Side-chain replacements in an antibody Fv against a Citrobacter DUF1883 protein

The site on this DUF1883 domain-containing protein from Citrobacter posed a mixed chemical problem. Aromatic side chains lay among glycines and charged residues, so a binder had to cover nonpolar surface while also satisfying polar groups.

Target sequence: MSHIHSREHMDDGNVVTVQCSHQINVLLMDDSNYSSYKRGGRCTYYGGFYERFPANIAVPHSGFWNVVLALPAGHRANIRYSINVI

Starting Fv: VH: QVQLQESGPGLVKPSETLSVTCTVSGGSSFLRISLLGWIRQPPGKGLEWIGSIDNFGRAFYNPSLKSRVTISVDTSKNQFSLKLSSVTAADTAVYYCARHEAPSPGIIEFGGGEYFDHWGQGTLVTVSS VL: DIQMTQSPSTLSASVGDSVTITCRASQSISNYLAWYQQKPGKAPKLLIYKASSLESGVPSRFSGSGSGTEFTLTISSLQPDDFATYYCQQYYSSTSTFGQGTKLEIK

Computed backbone of the complex, before any changes:
Amino acid sequence: MSHIHSREHMDDGNVVTVQCSHQINVLLMDDSNYSSYKRGGRCTYYGGFYERFPANIAVPHSGFWNVVLALPAGHRANIRYSINVI
Amino acid sequence: QVQLQESGPGLVKPSETLSVTCTVSGGSSFLRISLLGWIRQPPGKGLEWIGSIDNFGRAFYNPSLKSRVTISVDTSKNQFSLKLSSVTAADTAVYYCARHEAPSPGIIEFGGGEYFDHWGQGTLVTVSS
Amino acid sequence: DIQMTQSPSTLSASVGDSVTITCRASQSISNYLAWYQQKPGKAPKLLIYKASSLESGVPSRFSGSGSGTEFTLTISSLQPDDFATYYCQQYYSSTSTFGQGTKLEIK
Repeated sequence: MSHIHSREHMDDGNVVTVQCSHQINVLLMDDSNYSSYKRGGRCTYYGGFYERFPANIAVPHSGFWNVVLALPAGHRANIRYSINVI
Repeated sequence: QVQLQESGPGLVKPSETLSVTCTVSGGSSFLRISLLGWIRQPPGKGLEWIGSIDNFGRAFYNPSLKSRVTISVDTSKNQFSLKLSSVTAADTAVYYCARHEAPSPGIIEFGGGEYFDHWGQGTLVTVSS
Repeated sequence: DIQMTQSPSTLSASVGDSVTITCRASQSISNYLAWYQQKPGKAPKLLIYKASSLESGVPSRFSGSGSGTEFTLTISSLQPDDFATYYCQQYYSSTSTFGQGTKLEIK
């Protein structure tokens, strides 16, 4: 399982903005849900599969958040991307 | 509209490997599969989940079959594949692929287990000498 | 490993009757329970998800209820088309399991 992962503190009212060269899953998760995601467990995330960009995800509340970019299963590519919190 | 079509060998000899493919058609339906499951049904018996693969590449297998099962994806052919090794007569069944469609982006609960909103028609594989 | 037990195994009823099929989980699965209908020679068809949500295109005479460990499928005012085998499925765990099935037969 391979994905791009970035963890940082974000504030209520912030928006995570993602640009990407490929259709891709863009997920925003707190720490406990990211741990569950990595273990193949049940988790809650914000976002999903995006066909168009930018992908914008509102930060639900202040705290540390994990941004995950994951290509669909069986896909491999060198993706160009950016992740910004505004 | 998604279409799932299983294709299998019909007949497999004991101790060999059973292989079934699931071809996905219908526009961009392949990318919209959040979980692809394999389920089998011996003649006259109930449904048995074999394993699933999610859109994140995480594969999950029935513990009773795990040592013999591989699920894979070929994105160039819009296909999922099931391989079951070292088969016996007990592996004779109709083999189904089934999928769960990804929801629109939003607040999503997902954990590798889902229900199956669409099924292929199934393909019978018989294990016999 | 979560075991799913359906009852009854076989149920006989007449057109117009109301029937209830029960599915019991060996541990709590919250509401992560689906119901399927299967006719001979055909693939299963999704009826109910999240224990009580009706899939699009499924007649309103089908209803589901329950949470935790006890779940029911109720079919009111049976039609000839409803005579089939019904399966429950837990999808709480990444290792899913089905009930053994309930065959609904015409009386």

All structures and effects on binding were computational predictions, not measurements. Residues are numbered sequentially along each chain, not by an antibody scheme.

In the starting Fv, the first reference, CDR-H3 paired with the backbone of target C43, Y45 and G47. CDR-H1, CDR-H2 and part of the heavy-chain framework met the target loop from P72 to H75, while the light chain touched target R42.

Design 1. With light-chain Y32F in CDR-L1, affinity was predicted to hold steady. The tyrosine had rested against target R42, whereas the phenylalanine only grazed it. Elsewhere, heavy-chain F56 traded target Y45 for A70. The hydroxyl appeared dispensable, but removing it brought no advantage, and the reference was kept.

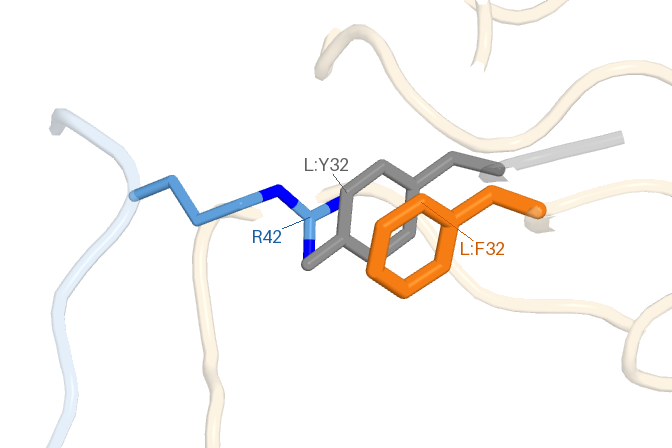
Light-chain Y32F beside target R42, with the old side chain in gray, the new one in orange and the target in blue. Throughout, dashed lines are the polar contacts of just the one model drawn; a bond that most other predictions lack is treated as absent in the text.

Design 2. Heavy-chain G113E in CDR-H3 was expected to weaken binding. Neither residue made steady contact with the target, but further along the loop, heavy-chain G106 and I108 lost their backbone hydrogen bonds to target G47 and Y45, and heavy-chain I107 left target Y46. The glutamate may have disturbed the loop's pairing with the strand, which new contacts elsewhere did not offset. It was discarded.

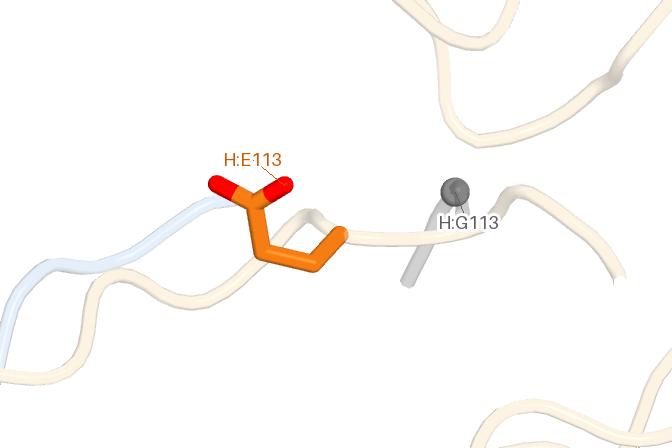
Heavy-chain G113E, with the old binder laid onto the new pose and no target residue close enough to draw.

Design 3. Carrying heavy-chain G113K, the Fv was predicted to bind much as before. Unlike glycine, the lysine lay against target R42, although light-chain Y92 lost its backbone hydrogen bond to that residue. The strand pairing survived, and the gain and loss may have cancelled. Glycine was retained.

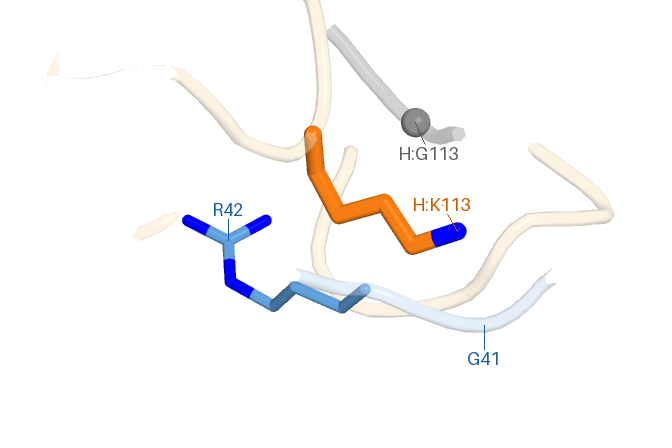
Heavy-chain G113K near target G41 and R42, with the old binder laid onto the new pose.

Design 4. For heavy-chain I107L in CDR-H3, the computed call was far better binding. Isoleucine had contacted target Y46, while leucine reached both Y46 and T44. A salt bridge also appeared between heavy-chain R32 and target E51. Moving the branch point away from the backbone plausibly let the side chain settle more easily along the strand, though the gain could not be divided between that fit and the salt bridge. This design became the reference.

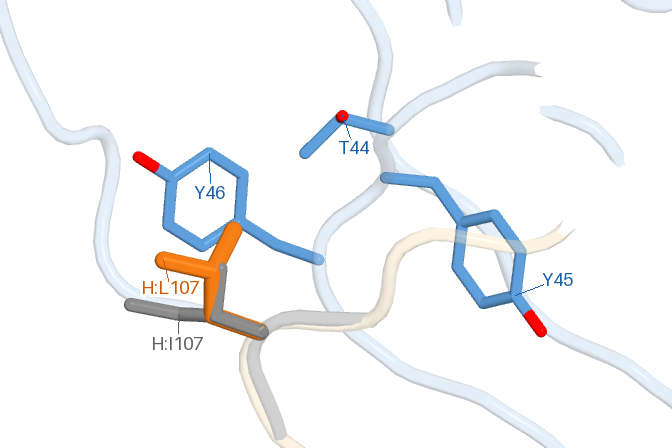
Heavy-chain I107L with target T44, Y45 and Y46.

Design 5. The model indicated that heavy-chain I108V left the interface about as strong. Like isoleucine, valine hydrogen-bonded through its backbone to target Y45 and sat against that residue, suggesting that the extra carbon added little. Heavy-chain L107 lost target T44, while heavy-chain F60 and G113 gained contacts with target G40 and R42, respectively. The reference was unchanged.

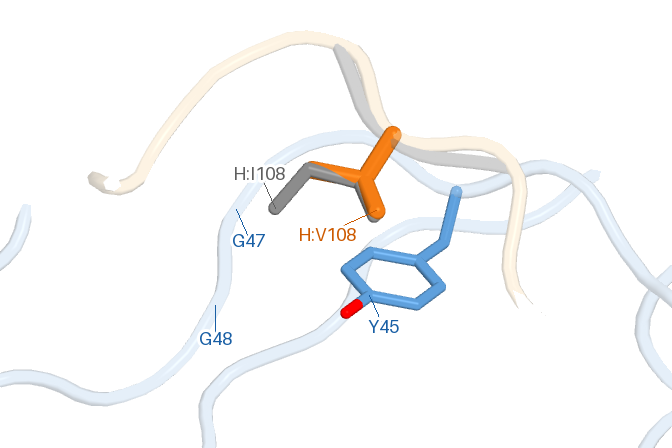
Heavy-chain I108V with target Y45, G47 and G48.

Design 6. The heavy-chain E109F variant was predicted to bind far worse. This CDR-H3 glutamate had lain against target R42, but phenylalanine left the arginine and only brushed target C43 and T44. Hydrogen bonds from heavy-chain R58 to target Y37 and from light-chain Y91 to target R42 disappeared, as did the contact of heavy-chain L107 with target T44. The bulky, nonpolar ring probably fitted poorly in these polar surroundings, and it was rejected.

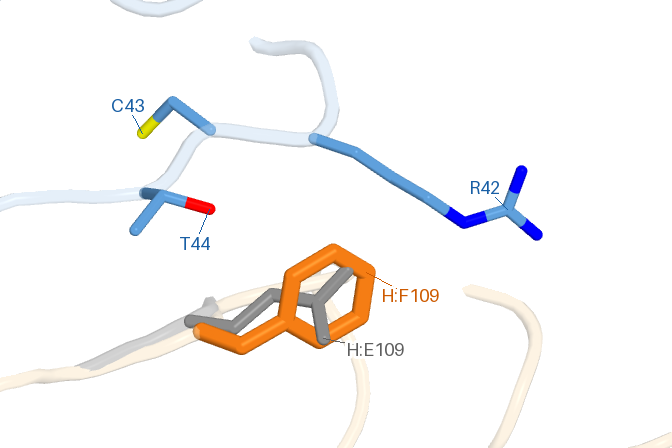
Heavy-chain E109F with target R42, C43 and T44.

Design 7. With heavy-chain I108Y, predicted affinity fell sharply. Isoleucine had provided both packing and a backbone hydrogen bond at target Y45, whereas tyrosine lost the bond and scarcely reached the residue. Since valine had been tolerated, the position seemed to suit a compact, beta-branched side chain, a type that favors an extended backbone. Isoleucine stayed.

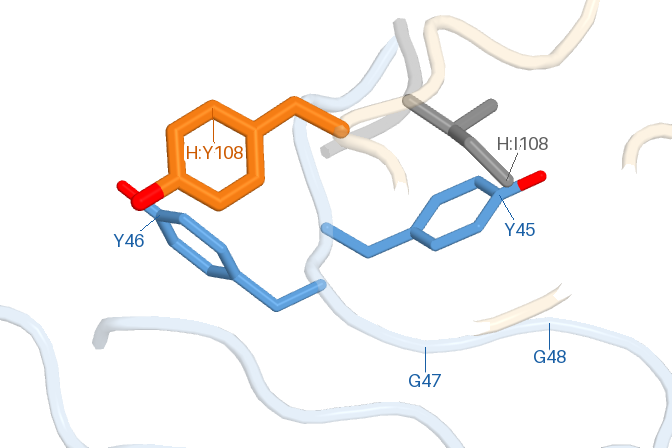
Heavy-chain I108Y with target Y45 through G48.

Design 8. Heavy-chain G57W in CDR-H2 was expected to weaken binding greatly. Glycine had only skimmed target A73, while tryptophan pressed against target M1, A73 and G74, with nothing lost elsewhere. The contacts therefore did not explain the result, although so large a ring may have crowded the loop or strained its backbone. It was not carried forward.

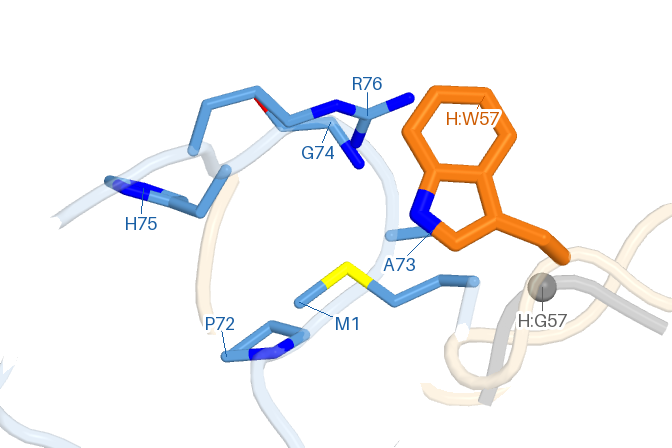
Heavy-chain G57W with target M1 and P72 through R76.

Design 9. Carrying heavy-chain P105I in CDR-H3, the Fv was predicted to bind more readily. Proline had covered target G47 and Y50, and isoleucine extended that coverage to G48 and F49. Its branched hydrocarbon probably suited this patch of glycines and aromatic rings. Elsewhere, heavy-chain F60 met target G40 and the heavy-chain G113 backbone bonded to target R42, while heavy-chain F30 left target H75. This design, which also carried L107, became the reference.

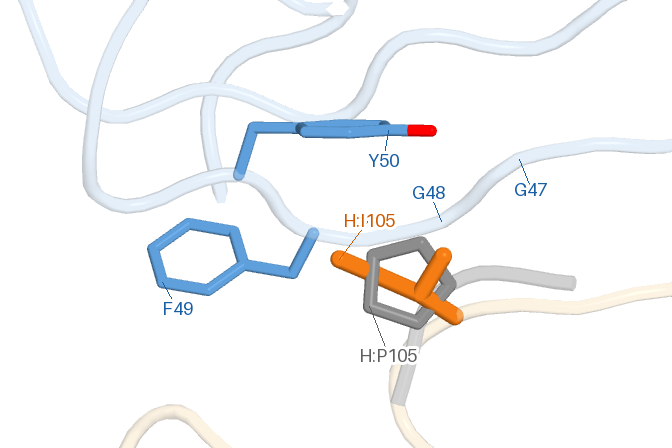
Heavy-chain P105I with target G47, G48, F49 and Y50.

Design 10. For heavy-chain G113R, the computed call was far worse binding. Arginine kept the backbone hydrogen bond to target R42, lay against target G41 and R42, and bonded to the backbone of target G40. These added contacts did not account for the decline. Repulsion from R42 was possible, but lysine had been tolerated in an earlier reference and glutamate had not, so charge alone was an inadequate explanation. Glycine was kept.

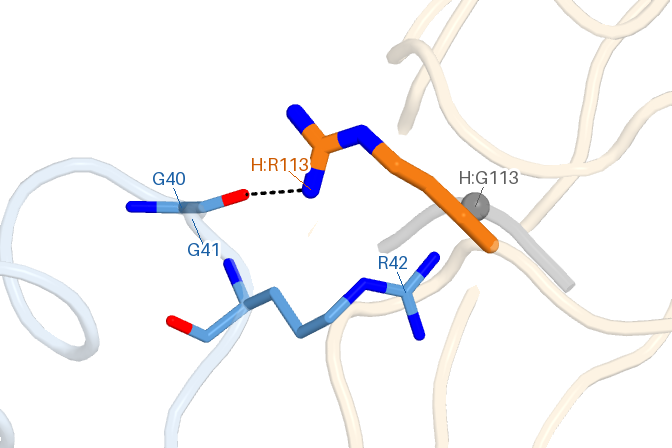
Heavy-chain G113R with target G40, G41 and R42.

Design 11. The model indicated that heavy-chain I105L greatly weakened the interface. Leucine still touched target G48, F49 and Y50 but lost G47, which both proline and isoleucine had covered. Bulk close to the backbone may therefore have mattered here. The same exchange had helped at heavy-chain position 107, so the preferred isomer depended on the position. Isoleucine was retained.

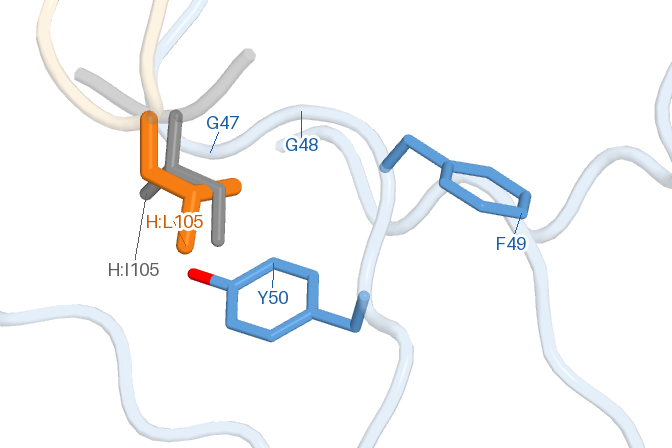
Heavy-chain I105L with target G47 through Y50.

Design 12. The heavy-chain E109T variant was predicted to bind about equally well. Threonine preserved the glutamate's contact with target R42 and added a hydrogen bond to target T44. Taken with the phenylalanine result, this suggested that a modest polar side chain able to stay against the arginine mattered more than negative charge. The reference stood.

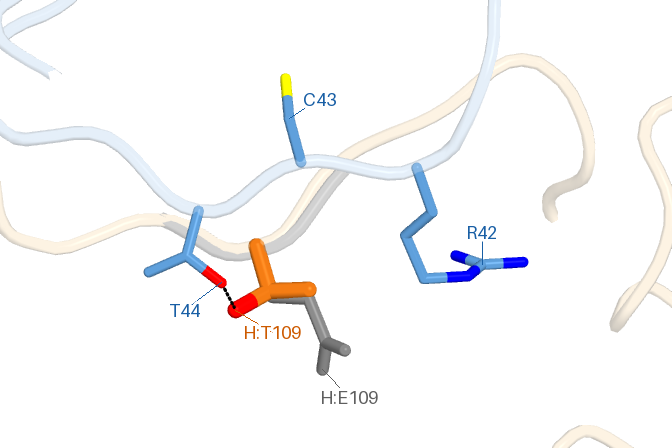
Heavy-chain E109T with target R42, C43 and T44.

Design 13. With heavy-chain G57S, affinity was predicted to stay level. Glycine had lightly touched target M1 and A73, and serine made similarly faint contact along target L71 to G74. Heavy-chain N55 gained a hydrogen bond to the backbone of target A73. The position apparently accommodated a small side chain, though not tryptophan. Serine was not adopted.

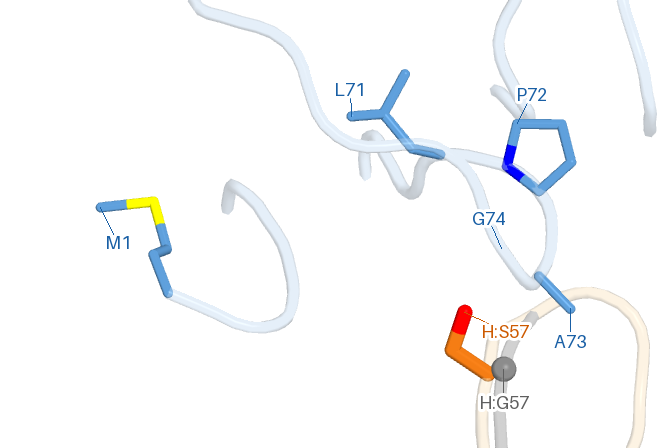
Heavy-chain G57S with target M1 and L71 through G74.

Design 14. Heavy-chain F60H in CDR-H2 was expected to strengthen binding. Phenylalanine had simply rested on target G40, whereas histidine both rested there and hydrogen-bonded to its backbone. Heavy-chain R58 also gained a bond to the backbone of target G41. Because glycine leaves its peptide groups accessible, a ring with polar nitrogens was probably the better partner. This design became the reference.

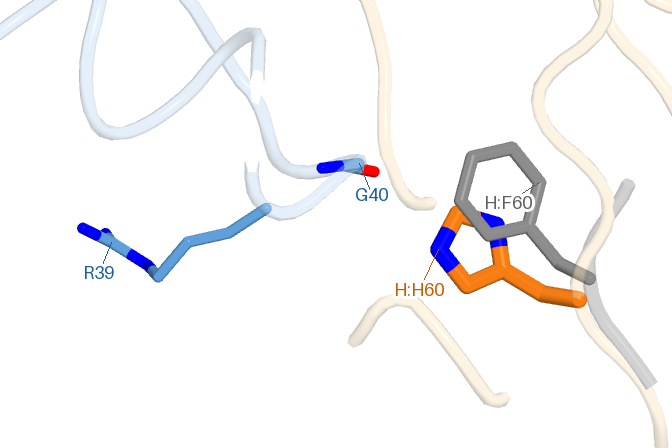
Heavy-chain F60H with target R39 and G40.

Design 15. Carrying heavy-chain G106I in CDR-H3, the Fv was predicted to bind far less readily. Glycine had paired with the backbone of target G47. The isoleucine variant could not be placed reliably on the target, so its contacts were unknown. The loop may have needed glycine's small size or backbone freedom at this point, and glycine was kept.

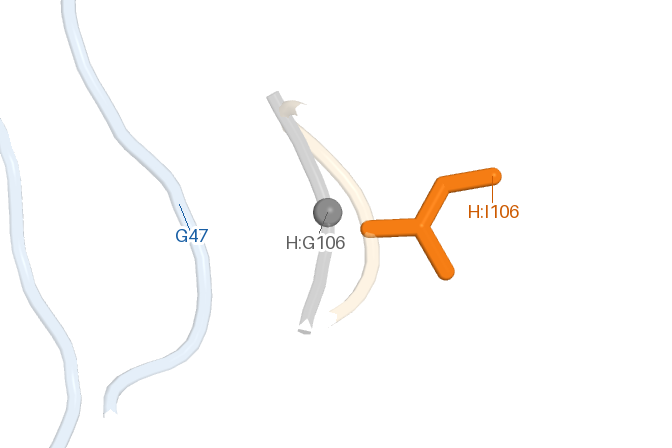
Heavy-chain G106I with target G47.

Design 16. For heavy-chain G112Y in CDR-H3, the computed call was worse binding. Glycine had made only glancing contact with target G40 to R42, and tyrosine settled against R42. However, heavy-chain H60 and R58 lost their hydrogen bonds to target G40 and G41, and heavy-chain F56 shifted from target Y45 to A70. These losses probably outweighed new contacts with target H75 and N25. The replacement was discarded.

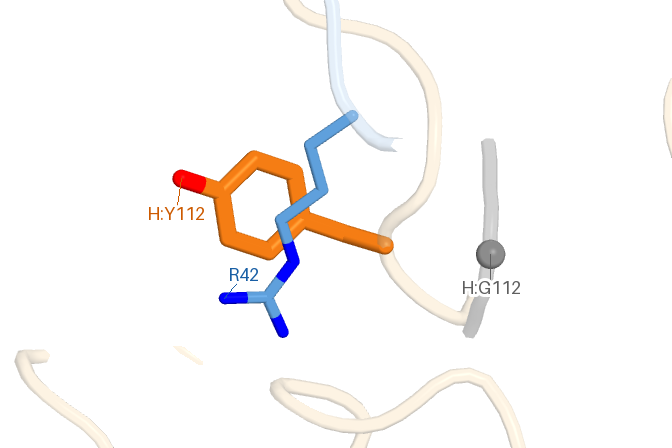
Heavy-chain G112Y beside target R42, with the old binder laid onto the new pose.

The best design overall was design 14, which combined heavy-chain I107L, P105I and F60H. It was predicted to bind far better than the starting Fv, and its interface was modelled with confidence.

Final Fv: VH: QVQLQESGPGLVKPSETLSVTCTVSGGSSFLRISLLGWIRQPPGKGLEWIGSIDNFGRAHYNPSLKSRVTISVDTSKNQFSLKLSSVTAADTAVYYCARHEAPSIGLIEFGGGEYFDHWGQGTLVTVSS VL: DIQMTQSPSTLSASVGDSVTITCRASQSISNYLAWYQQKPGKAPKLLIYKASSLESGVPSRFSGSGSGTEFTLTISSLQPDDFATYYCQQYYSSTSTFGQGTKLEIK

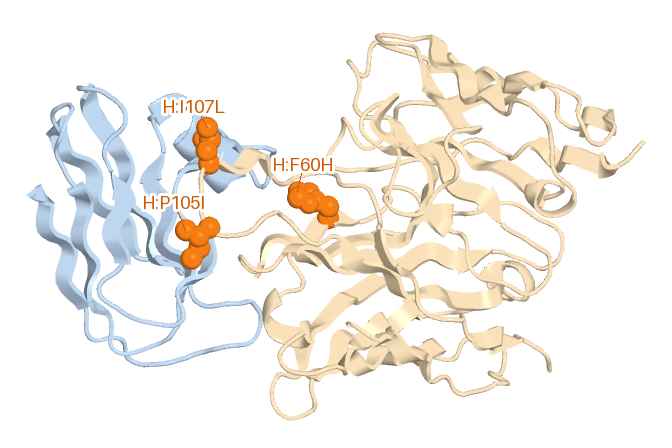
The final complex, with the target in pale blue, the Fv in pale orange and the side chains that differ from the start as orange spheres.

The predictions favored a binder that paired with the target strand, using the backbones of heavy-chain G106, I108 and F110 against target G47, Y45 and C43. Along this heavy-chain stretch, they favored isoleucine at 105, glycine at 106, leucine at 107, isoleucine or valine at 108, and a polar glutamate or threonine at 109.

Around that core, heavy-chain R58 and H60 supplied hydrogen bonds to the target backbone at Y37, G40 and G41. Heavy-chain F56 and L31 provided nonpolar cover for target Y37, Y45 and F49, while heavy-chain N55, V73 and T75 held the target loop from P72 to H75. Heavy-chain R32 and E114 formed salt bridges with target E51 and R42, and light-chain Y32 and Y91 also met R42.

The predictions disfavored large aromatic rings at heavy-chain positions 57, 108, 109 and 112, leucine at 105, isoleucine at 106, and glutamate or arginine at 113. Added contact alone was a poor guide, and the favored replacements were modest changes of shape or polarity that left the backbone pairing intact.